Scientist: How does a nanobody grip a helical surface where a small nonpolar patch lies among charged side chains, many of them positive? The target is a kinesin light chain from Pleosporomycetidae.

Its sequence is: MHRQTLATREKVLGKEHPDTLTSVYCLAYLLADRHRYDESAALYKRACAGYRTVLGNDHPTTRACREHYTKMLASREQDPASLPPKIP

The starting nanobody is: QVQLVESGGGLVQVGGSLRLSCVVSGSILDVNVIGWYRQAPGKRREMVADIFDDGGTDYAGSVKGRFTISRDNAKKTSYLQMNNVKPEDTGVYYCRLFSGGSYWGQGTQVTVSS

The predicted pose of the binder on its target:
Amino acid sequence: MHRQTLATREKVLGKEHPDTLTSVYCLAYLLADRHRYDESAALYKRACAGYRTVLGNDHPTTRACREHYTKMLASREQDPASLPPKIP
Amino acid sequence: QVQLVESGGGLVQVGGSLRLSCVVSGSILDVNVIGWYRQAPGKRREMVADIFDDGGTDYAGSVKGRFTISRDNAKKTSYLQMNNVKPEDTGVYYCRLFSGGSYWGQGTQVTVSS
């Protein structure tokens, strides 16, 4: 469903349109929440680059997108089965 | 498989400049985000700057306006240009790669002297 909506927006509005970028960002977040990290990374990369182009490097939306992207990338190495518990 | 090698550290006078380099070798995925971190004696490792695959950058407030991060994707290299250095910039500087996980270099010492 979300992929079909994104594909439609790309055709109608273009890949760099703000509504298209919002769809890319939201899909990236959903895929990360569902542990589909490779697909999420590709979409975050696209969303961050698009927001930087449209809104600028220091715009709060661009920085928030980069923060979520970096947090998602860092979390991929923290498999609970392979890491020790946090020390209080 | 993946290695990060920092270079360019050394002794620099207050107000001076130094350029650090980080070369990423090996083949894994796209080089997504390269970060520079530093650790002073007795302190936690802290973020200095990040550069993204699209050229976007983020800086720690303490270095913004003085340090510039850059990357050369063809050489898989990041540079940290340190200008107007201060005593608090002394520490070991580490390169970090975010690419399907997190990879660290061995670090390069920067010492700011008066």
């Amino acid at each position: 469903m979300h992929r079909q909506t994104l594909a439609t927006r790309e055709k109608v509005l273009g890949k760099e349109h703000p509504d298209t970028l919002t769809s890319v960002y939201c899909l990236a977040y959903l895929l990360a929440d569902r542990h589909r990290y490779d697909e999420s990374a590709a979409l975050y990369k696209r969303a961050c680059a698009g927001y930087r182009t449209v809104l600028g490097n220091d715009h709060p939306t661009t920085r928030a997108c980069r923060e979520h992207y970096t947090k998602m990338l860092a979390s991929r190495e923290q498999d609970p089965a392979s890491l020790p518990p946090k020390i209080p | 498989q993946v290695q990060l090698v920092e270079s360019g550290g050394g002794l620099v006078q207050v107000g001076g400049s130094l350029r650090l380099s980080c070369v990423v070798s090996g083949s894994i995925l796209d080089v997504n985000v390269i970060g520079w971190y530093r650790q002073a004696p007795g302190k936690r490792r802290e973020m200095v700057a990040d550069i993204f695959d699209d050229g976007g950058t983020d800086y720690a407030g303490s270095v913004k306006g003085r340090f510039t991060i850059s990357r050369d994707n063809a050489k898989k290299t990041s540079y940290l240009q340190m200008n107007n250095v201060k005593p608090e910039d002394t520490g070991v500087y580490y390169c970090r790669l975010f690419s399907g996980g997190s990879y660290w270099g061995q670090g390069t010492q920067v010492t700011v002297s008066s």

Colleague: It needs to cover the patch while accommodating the charges. Structures and outcomes here all come from comparing computed interfaces, not from measurement. Numbering is sequential along each chain, not an antibody scheme. Initially, the binder's CDR2 faces target K45, R52, R66 and Y69, its CDR1 reaches target K45 and Y69, and its CDR3 covers target T70 and L73.

Scientist: Take the start as the parent, meaning the best design so far. What about swapping binder G to Q at position 55 and F to L at position 98?

Colleague: G55 in CDR2 grazes target R52, and F98 in CDR3 rests on target T70 and L73. The candidate ranks better and becomes the parent. L98 also reaches target A74, while Q55 adds little. Binder D53 gains packing against target Y69 but loses its salt bridge to target K45. Leucine may fit better, though neither swap is isolated here.

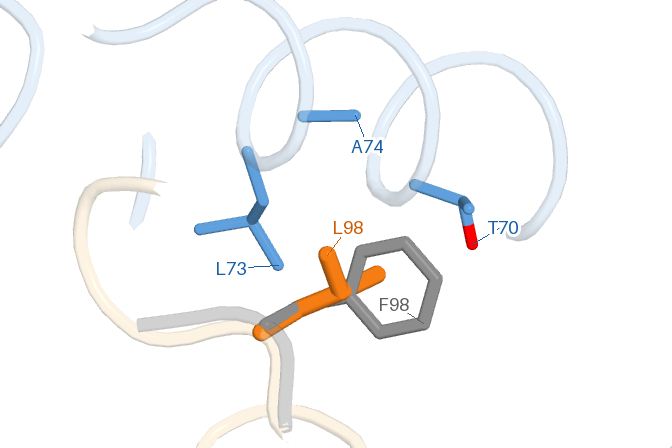
F to L at position 98 (old binder on the new pose), with the old side chain gray, the new orange, and target T70, L73 and A74 blue. The close-ups each come from a single predicted structure, whose polar contacts are dashed; the text counts only contacts that most of the models share.

Scientist: And G to N at position 101?

Colleague: This CDR3 glycine hydrogen-bonds to target L73, backbone to backbone. The swap is predicted to be deleterious. That bond disappears, and binder L98 loses target T70 and A74. Glycine probably permits a close approach that a side chain obstructs.

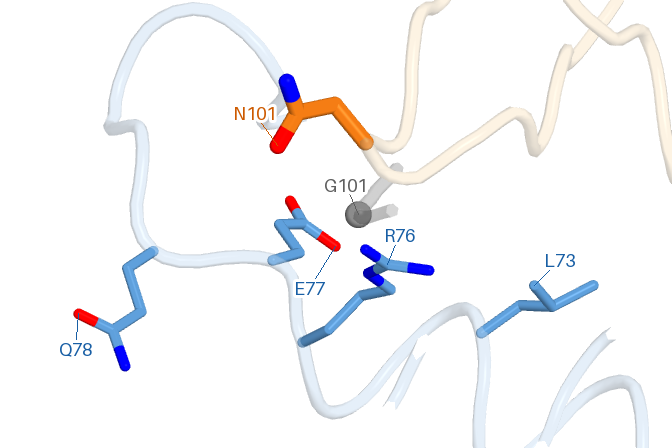
G to N at position 101, with target L73 and E77.

Scientist: What about F to Y at position 52, L to S at 98, G to S at 100 and Y to R at 103?

Colleague: F52 lies against target R66 and Y69, L98 covers its patch, and G100 and Y103 make only glancing contacts. This is a poorer predicted binder. Y52 and S100 gain hydrogen bonds to target T70 and Q78 respectively, but S98 hardly reaches the patch. Lost nonpolar packing may outweigh the new bonds.

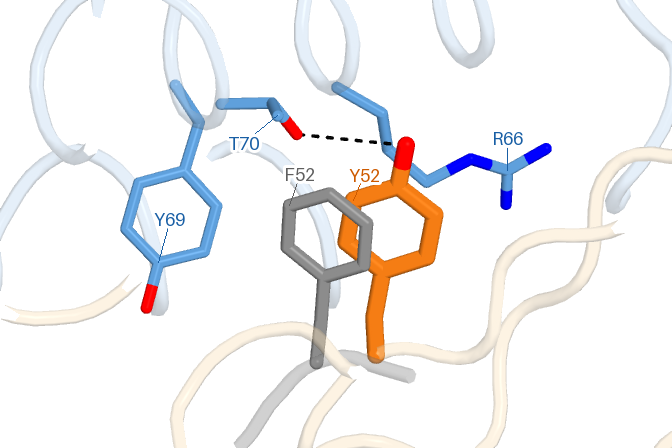
F to Y at position 52, with target R66, Y69 and T70.

Scientist: D to M at position 54, T to R at 57, G to W at 100 and S to Q at 102?

Colleague: D54 salt-bridges target R52, and G100 skims the surface. T57 makes backbone hydrogen bonds to target N57 and R66, as S102 does to target Q78. The candidate ranks far worse, with no reliable placement. Removing an acid and adding arginine near target arginines may contribute.

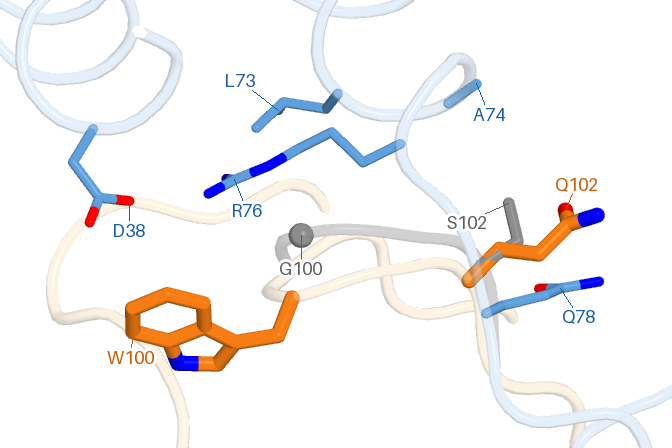
G to W at position 100 and S to Q at 102, on the parent's pose near target R76 and Q78.

Scientist: V to A at position 33, F to L at 52, D to N at 53 and D to L at 54?

Colleague: V33 brushes target L73, while the CDR2 trio engages target K45, R52, R66 and Y69. The result is a far poorer predicted binder whose pose is uncertain. Losing an aromatic ring and two acids plausibly spoils both shape and charge matching.

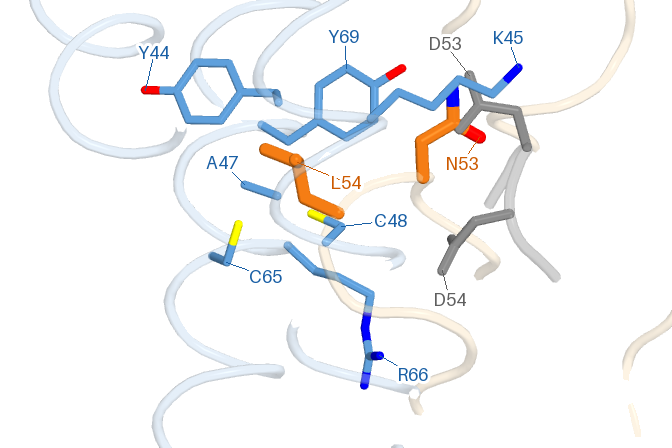
D to L at position 54 and D to N at 53, on the parent's pose near target K45, C48 and Y69.

Scientist: L to F at position 98 with G to D at 101?

Colleague: Both parent residues hold target L73, by side chain and backbone respectively. The pair is predicted to be strongly deleterious. The binder shifts, F98 keeps only target T70, and D101 finds no lasting partner. Losing the glycine's backbone bond is a likely contributor.

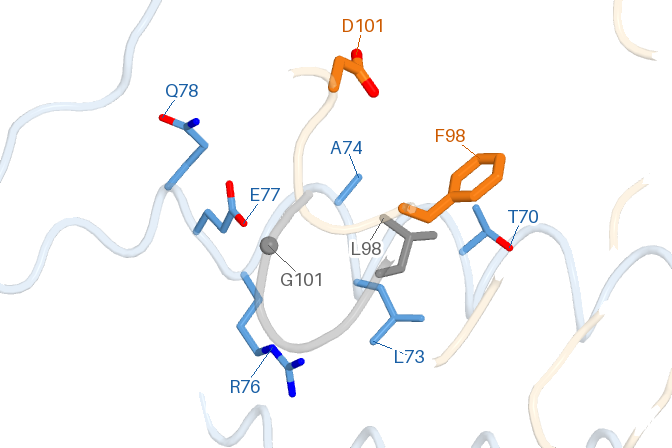
L to F at position 98 and G to D at 101, with target T70, L73 and E77.

Scientist: D to N at position 53, G to S at 56, D to H at 58 and S to D at 102?

Colleague: D53 and S102 hydrogen-bond to target Y69 and Q78 respectively, G56 lies near target R52, and binder D58 pairs with target R63 and R66. This ranks far worse and yields no trustworthy pose. CDR2 may need its acids, but the swaps cannot be separated.

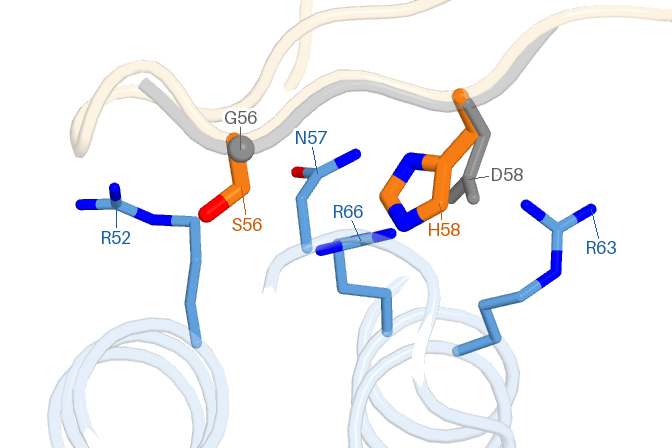
D to H at position 58 and G to S at 56, on the parent's pose near target R52, R63 and R66.

Scientist: What does G to R at position 100 do?

Colleague: G100 only skims target L73, R76 and E77. The swap is predicted to be beneficial, giving a new parent. R100 forms a salt bridge with target D38 and lies along target R76. Reaching the acid and adding packing apparently outweigh the nearby like charge.

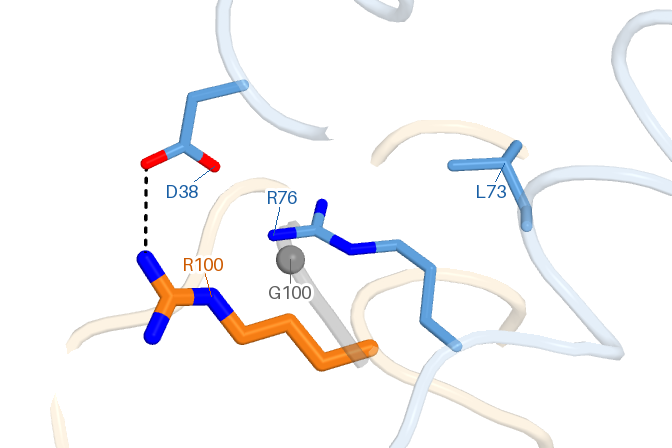
G to R at position 100, with target D38, L73 and R76.

Scientist: D to Y at position 53, R to K at 96, R to T at 100 and S to G at 102?

Colleague: D53 holds target K45 and Y69, R100 pairs with target D38, and R96 and S102 graze target A74. The candidate ranks far worse. The pose moves, Y53 has no steady partner, and the bridges to target D38 and R52 vanish, suggesting that both loops lose anchors.

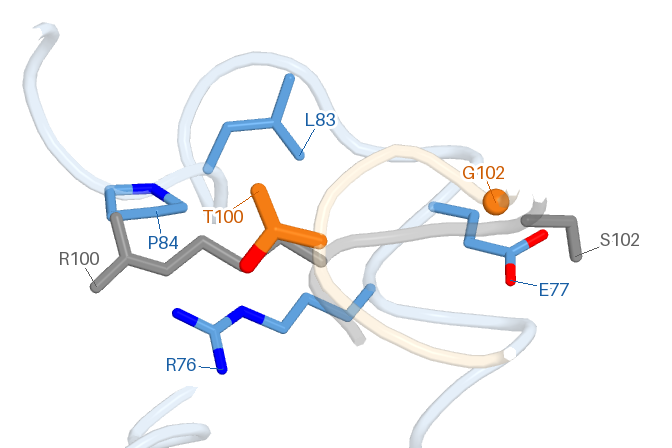
R to T at position 100 and S to G at 102 (old binder on the new pose), with target R76 and E77.

Scientist: I to V at position 28, N to F at 32, L to Y at 98 and R to L at 100?

Colleague: In CDR1, I28 has no steady contact and N32 hydrogen-bonds to target Y69. L98 covers its patch, and R100 reaches target D38. This is a far poorer predicted binder. F32 and L100 find packing on target A41 and Y37 respectively, but hydrogen bonds to target Y69 and the bridge to target D38 go. Extra nonpolar contact seems a poor substitute.

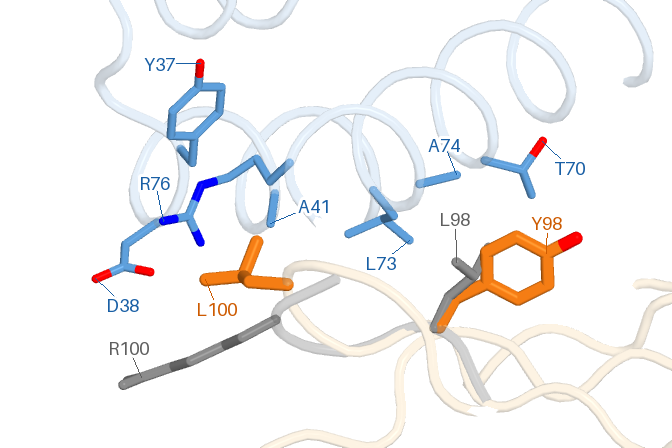
R to L at position 100 and L to Y at 98 (old binder on the new pose), with target Y37, D38 and L73.

Scientist: L to A at position 29, V to L at 31, Q to G at 55 and Y to T at 103?

Colleague: L29 and V31 lack steady contacts, while Q55 and Y103 brush target R52 and S82 respectively. The candidate is a better predicted binder and becomes the parent. The swapped residues gain no contacts, but binder N32 and S99 now hydrogen-bond to target R76. The benefit may be indirect, through loop shape.

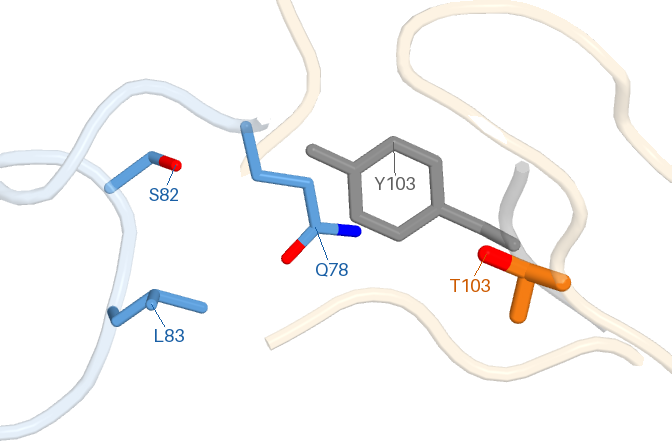
Y to T at position 103, with target Q78, S82 and L83.

Scientist: And L to F at position 98 alone?

Colleague: L98 sits against target T70, L73 and A74. The swap is predicted to be about neutral, so the parent stays. F98 covers the same residues, though binder N32 loses its bond to target R76. Either side chain seems to fit, which cautions against crediting leucine alone for the earlier gain.

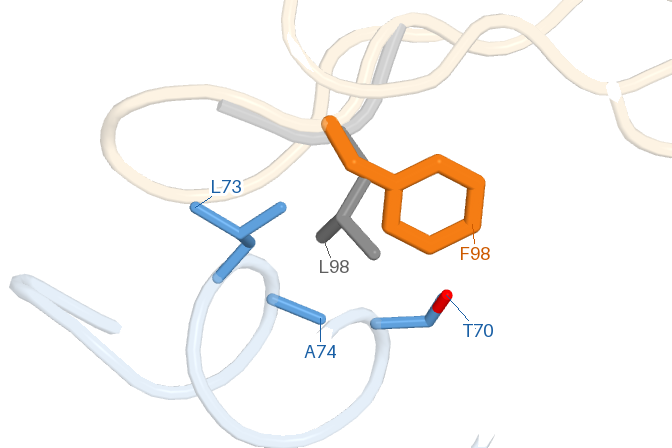
L to F at position 98 (old binder on the new pose), with target T70, L73 and A74.

Scientist: L to Y at position 98 with R to L at 100?

Colleague: L98 covers that same patch, and R100 engages target D38, R76 and Q78. The pair ranks worse. The binder shifts, Y98 misses target A74, L100 hardly meets target R76, and binder N32 loses its hydrogen bonds. The missing salt bridge may matter, though tyrosine could share responsibility.

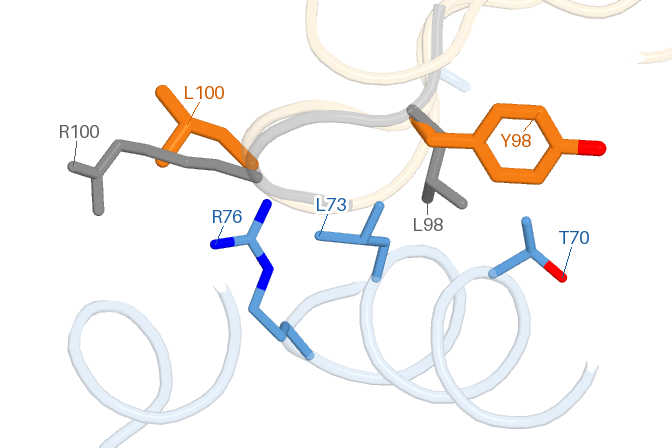
R to L at position 100 and L to Y at 98 (old binder on the new pose), with target T70, L73 and R76.

Scientist: How about D to Y at position 53?

Colleague: D53 nestles against target K45 and Y69, hydrogen-bonding to the latter. Tyrosine is predicted to be deleterious. It bonds to the backbone of target K45 but gives up target Y69, and the hydrogen bonds to target R76 go too. The ring may be too bulky here.

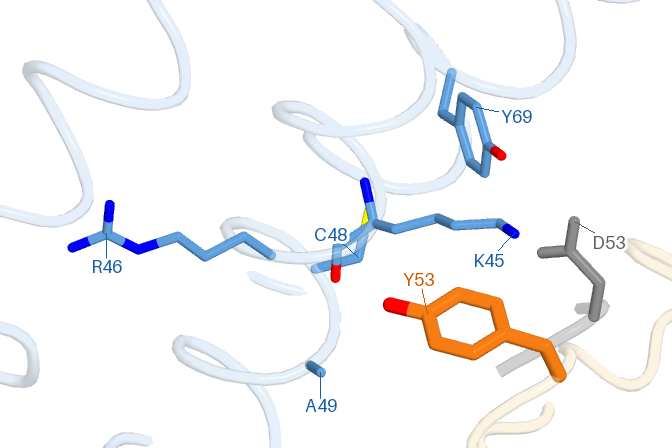
D to Y at position 53, with target K45 and Y69.

Scientist: N to S at position 32, D to N at 58, L to I at 98 and G to E at 101?

Colleague: N32 bonds to target Y69 and R76, binder D58 pairs with target R66, and L98 and G101 hold target L73. The candidate ranks far worse and cannot be placed confidently. Disturbing all three loops together probably removes too much support.

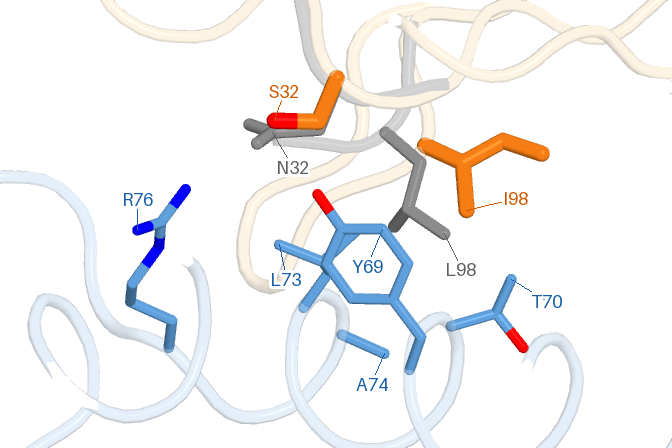
L to I at position 98 and N to S at 32, on the parent's pose near target Y69, L73 and R76.

Scientist: D to E at position 54?

Colleague: D54 rests on target C48 and A49 and holds target R52 by a salt bridge and a backbone hydrogen bond. This ranks about the same, leaving the parent in place. E54 keeps all those contacts, suggesting room for either acid.

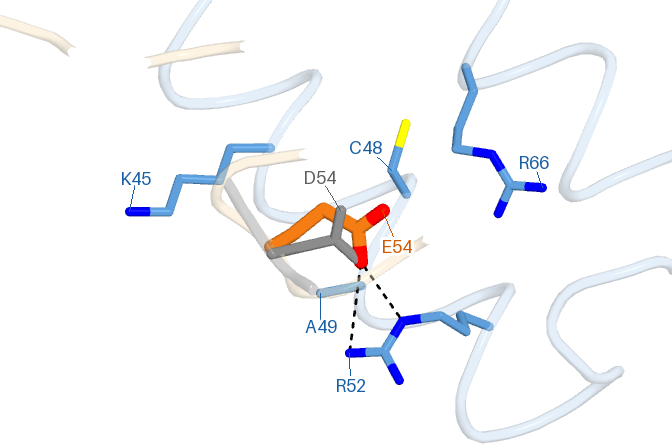
D to E at position 54, with target C48, A49 and R52.

Scientist: D to N at position 53?

Colleague: D53 contacts target K45 and Y69, as before. The amide makes a poorer predicted binder. N53 loses target Y69 and only grazes target K45. Since similarly sized asparagine and bulky tyrosine both fall short, negative charge or the carboxylate's hydrogen bonding probably matters.

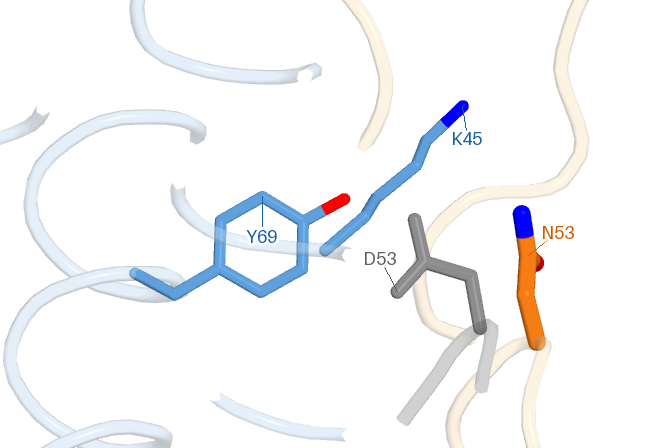
D to N at position 53, with target K45 and Y69.

Scientist: G to R at position 101?

Colleague: G101 makes the backbone bond to target L73. The swap is predicted to be deleterious. R101 reaches target L83, but that bond is lost, along with packing on target A74 and R76. As with asparagine, a side chain seems to unseat the loop.

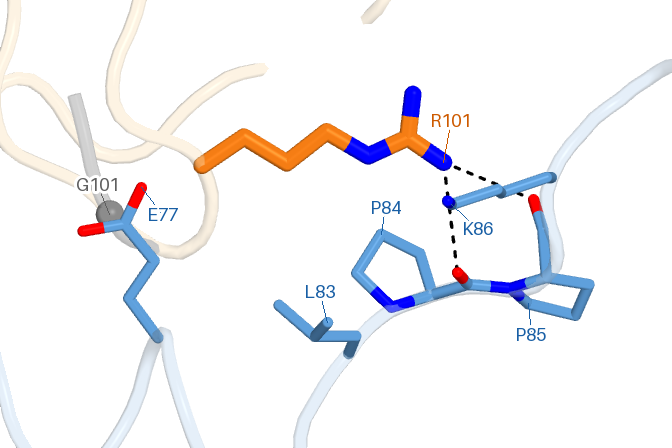
G to R at position 101 (old binder on the new pose), with target E77 and L83.

Scientist: G to L at position 56?

Colleague: G56 lightly touches target R52, N57 and R66. The candidate ranks far worse, with no dependable pose. Those faint contacts don't explain so large an effect. The CDR2 turn may need glycine's small size or backbone freedom.

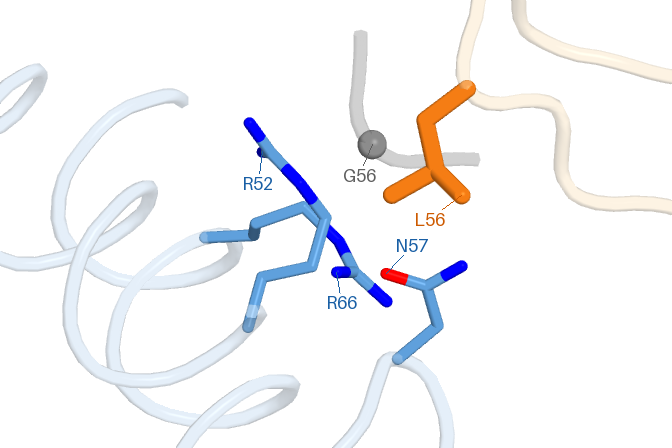
G to L at position 56, on the parent's pose near target R52, N57 and R66.

Scientist: Which design is best overall?

Colleague: The current parent, a far better predicted binder than the start, with a confidently modelled interface. It carries L to A at position 29, V to L at 31, F to L at 98, G to R at 100 and Y to T at 103.

Its sequence is: QVQLVESGGGLVQVGGSLRLSCVVSGSIADLNVIGWYRQAPGKRREMVADIFDDGGTDYAGSVKGRFTISRDNAKKTSYLQMNNVKPEDTGVYYCRLLSRGSTWGQGTQVTVSS

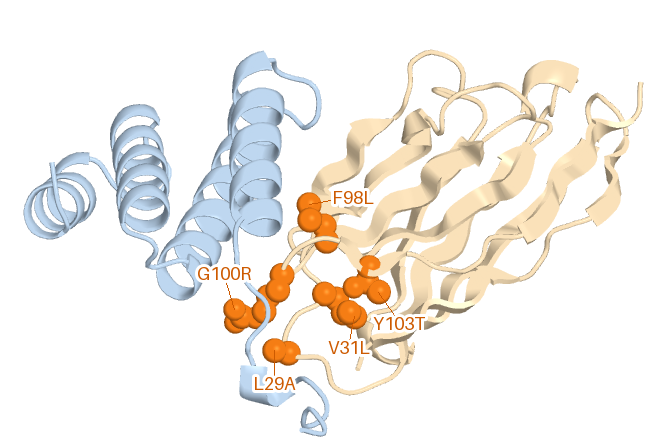
The final complex, with the target pale blue, the binder pale orange and side chains that differ from the start as orange spheres.

Scientist: So what does this target want from a binder?

Colleague: The predictions favor an acidic CDR2 facing the basic region: aspartate at 53 beside target K45 and Y69, either acid at 54 for target R52, and probably aspartate at 58 for target R66. Binder F52 and N32 supply packing and hydrogen bonding around target Y69, though neither was swapped alone.

In CDR3, they favor leucine or phenylalanine at 98 over target T70, L73 and A74, and arginine at 100 reaching target D38. They argue against replacing the binder's glycines at 56 and 101, stripping the acids from CDR2, or trading polar anchors for nonpolar bulk.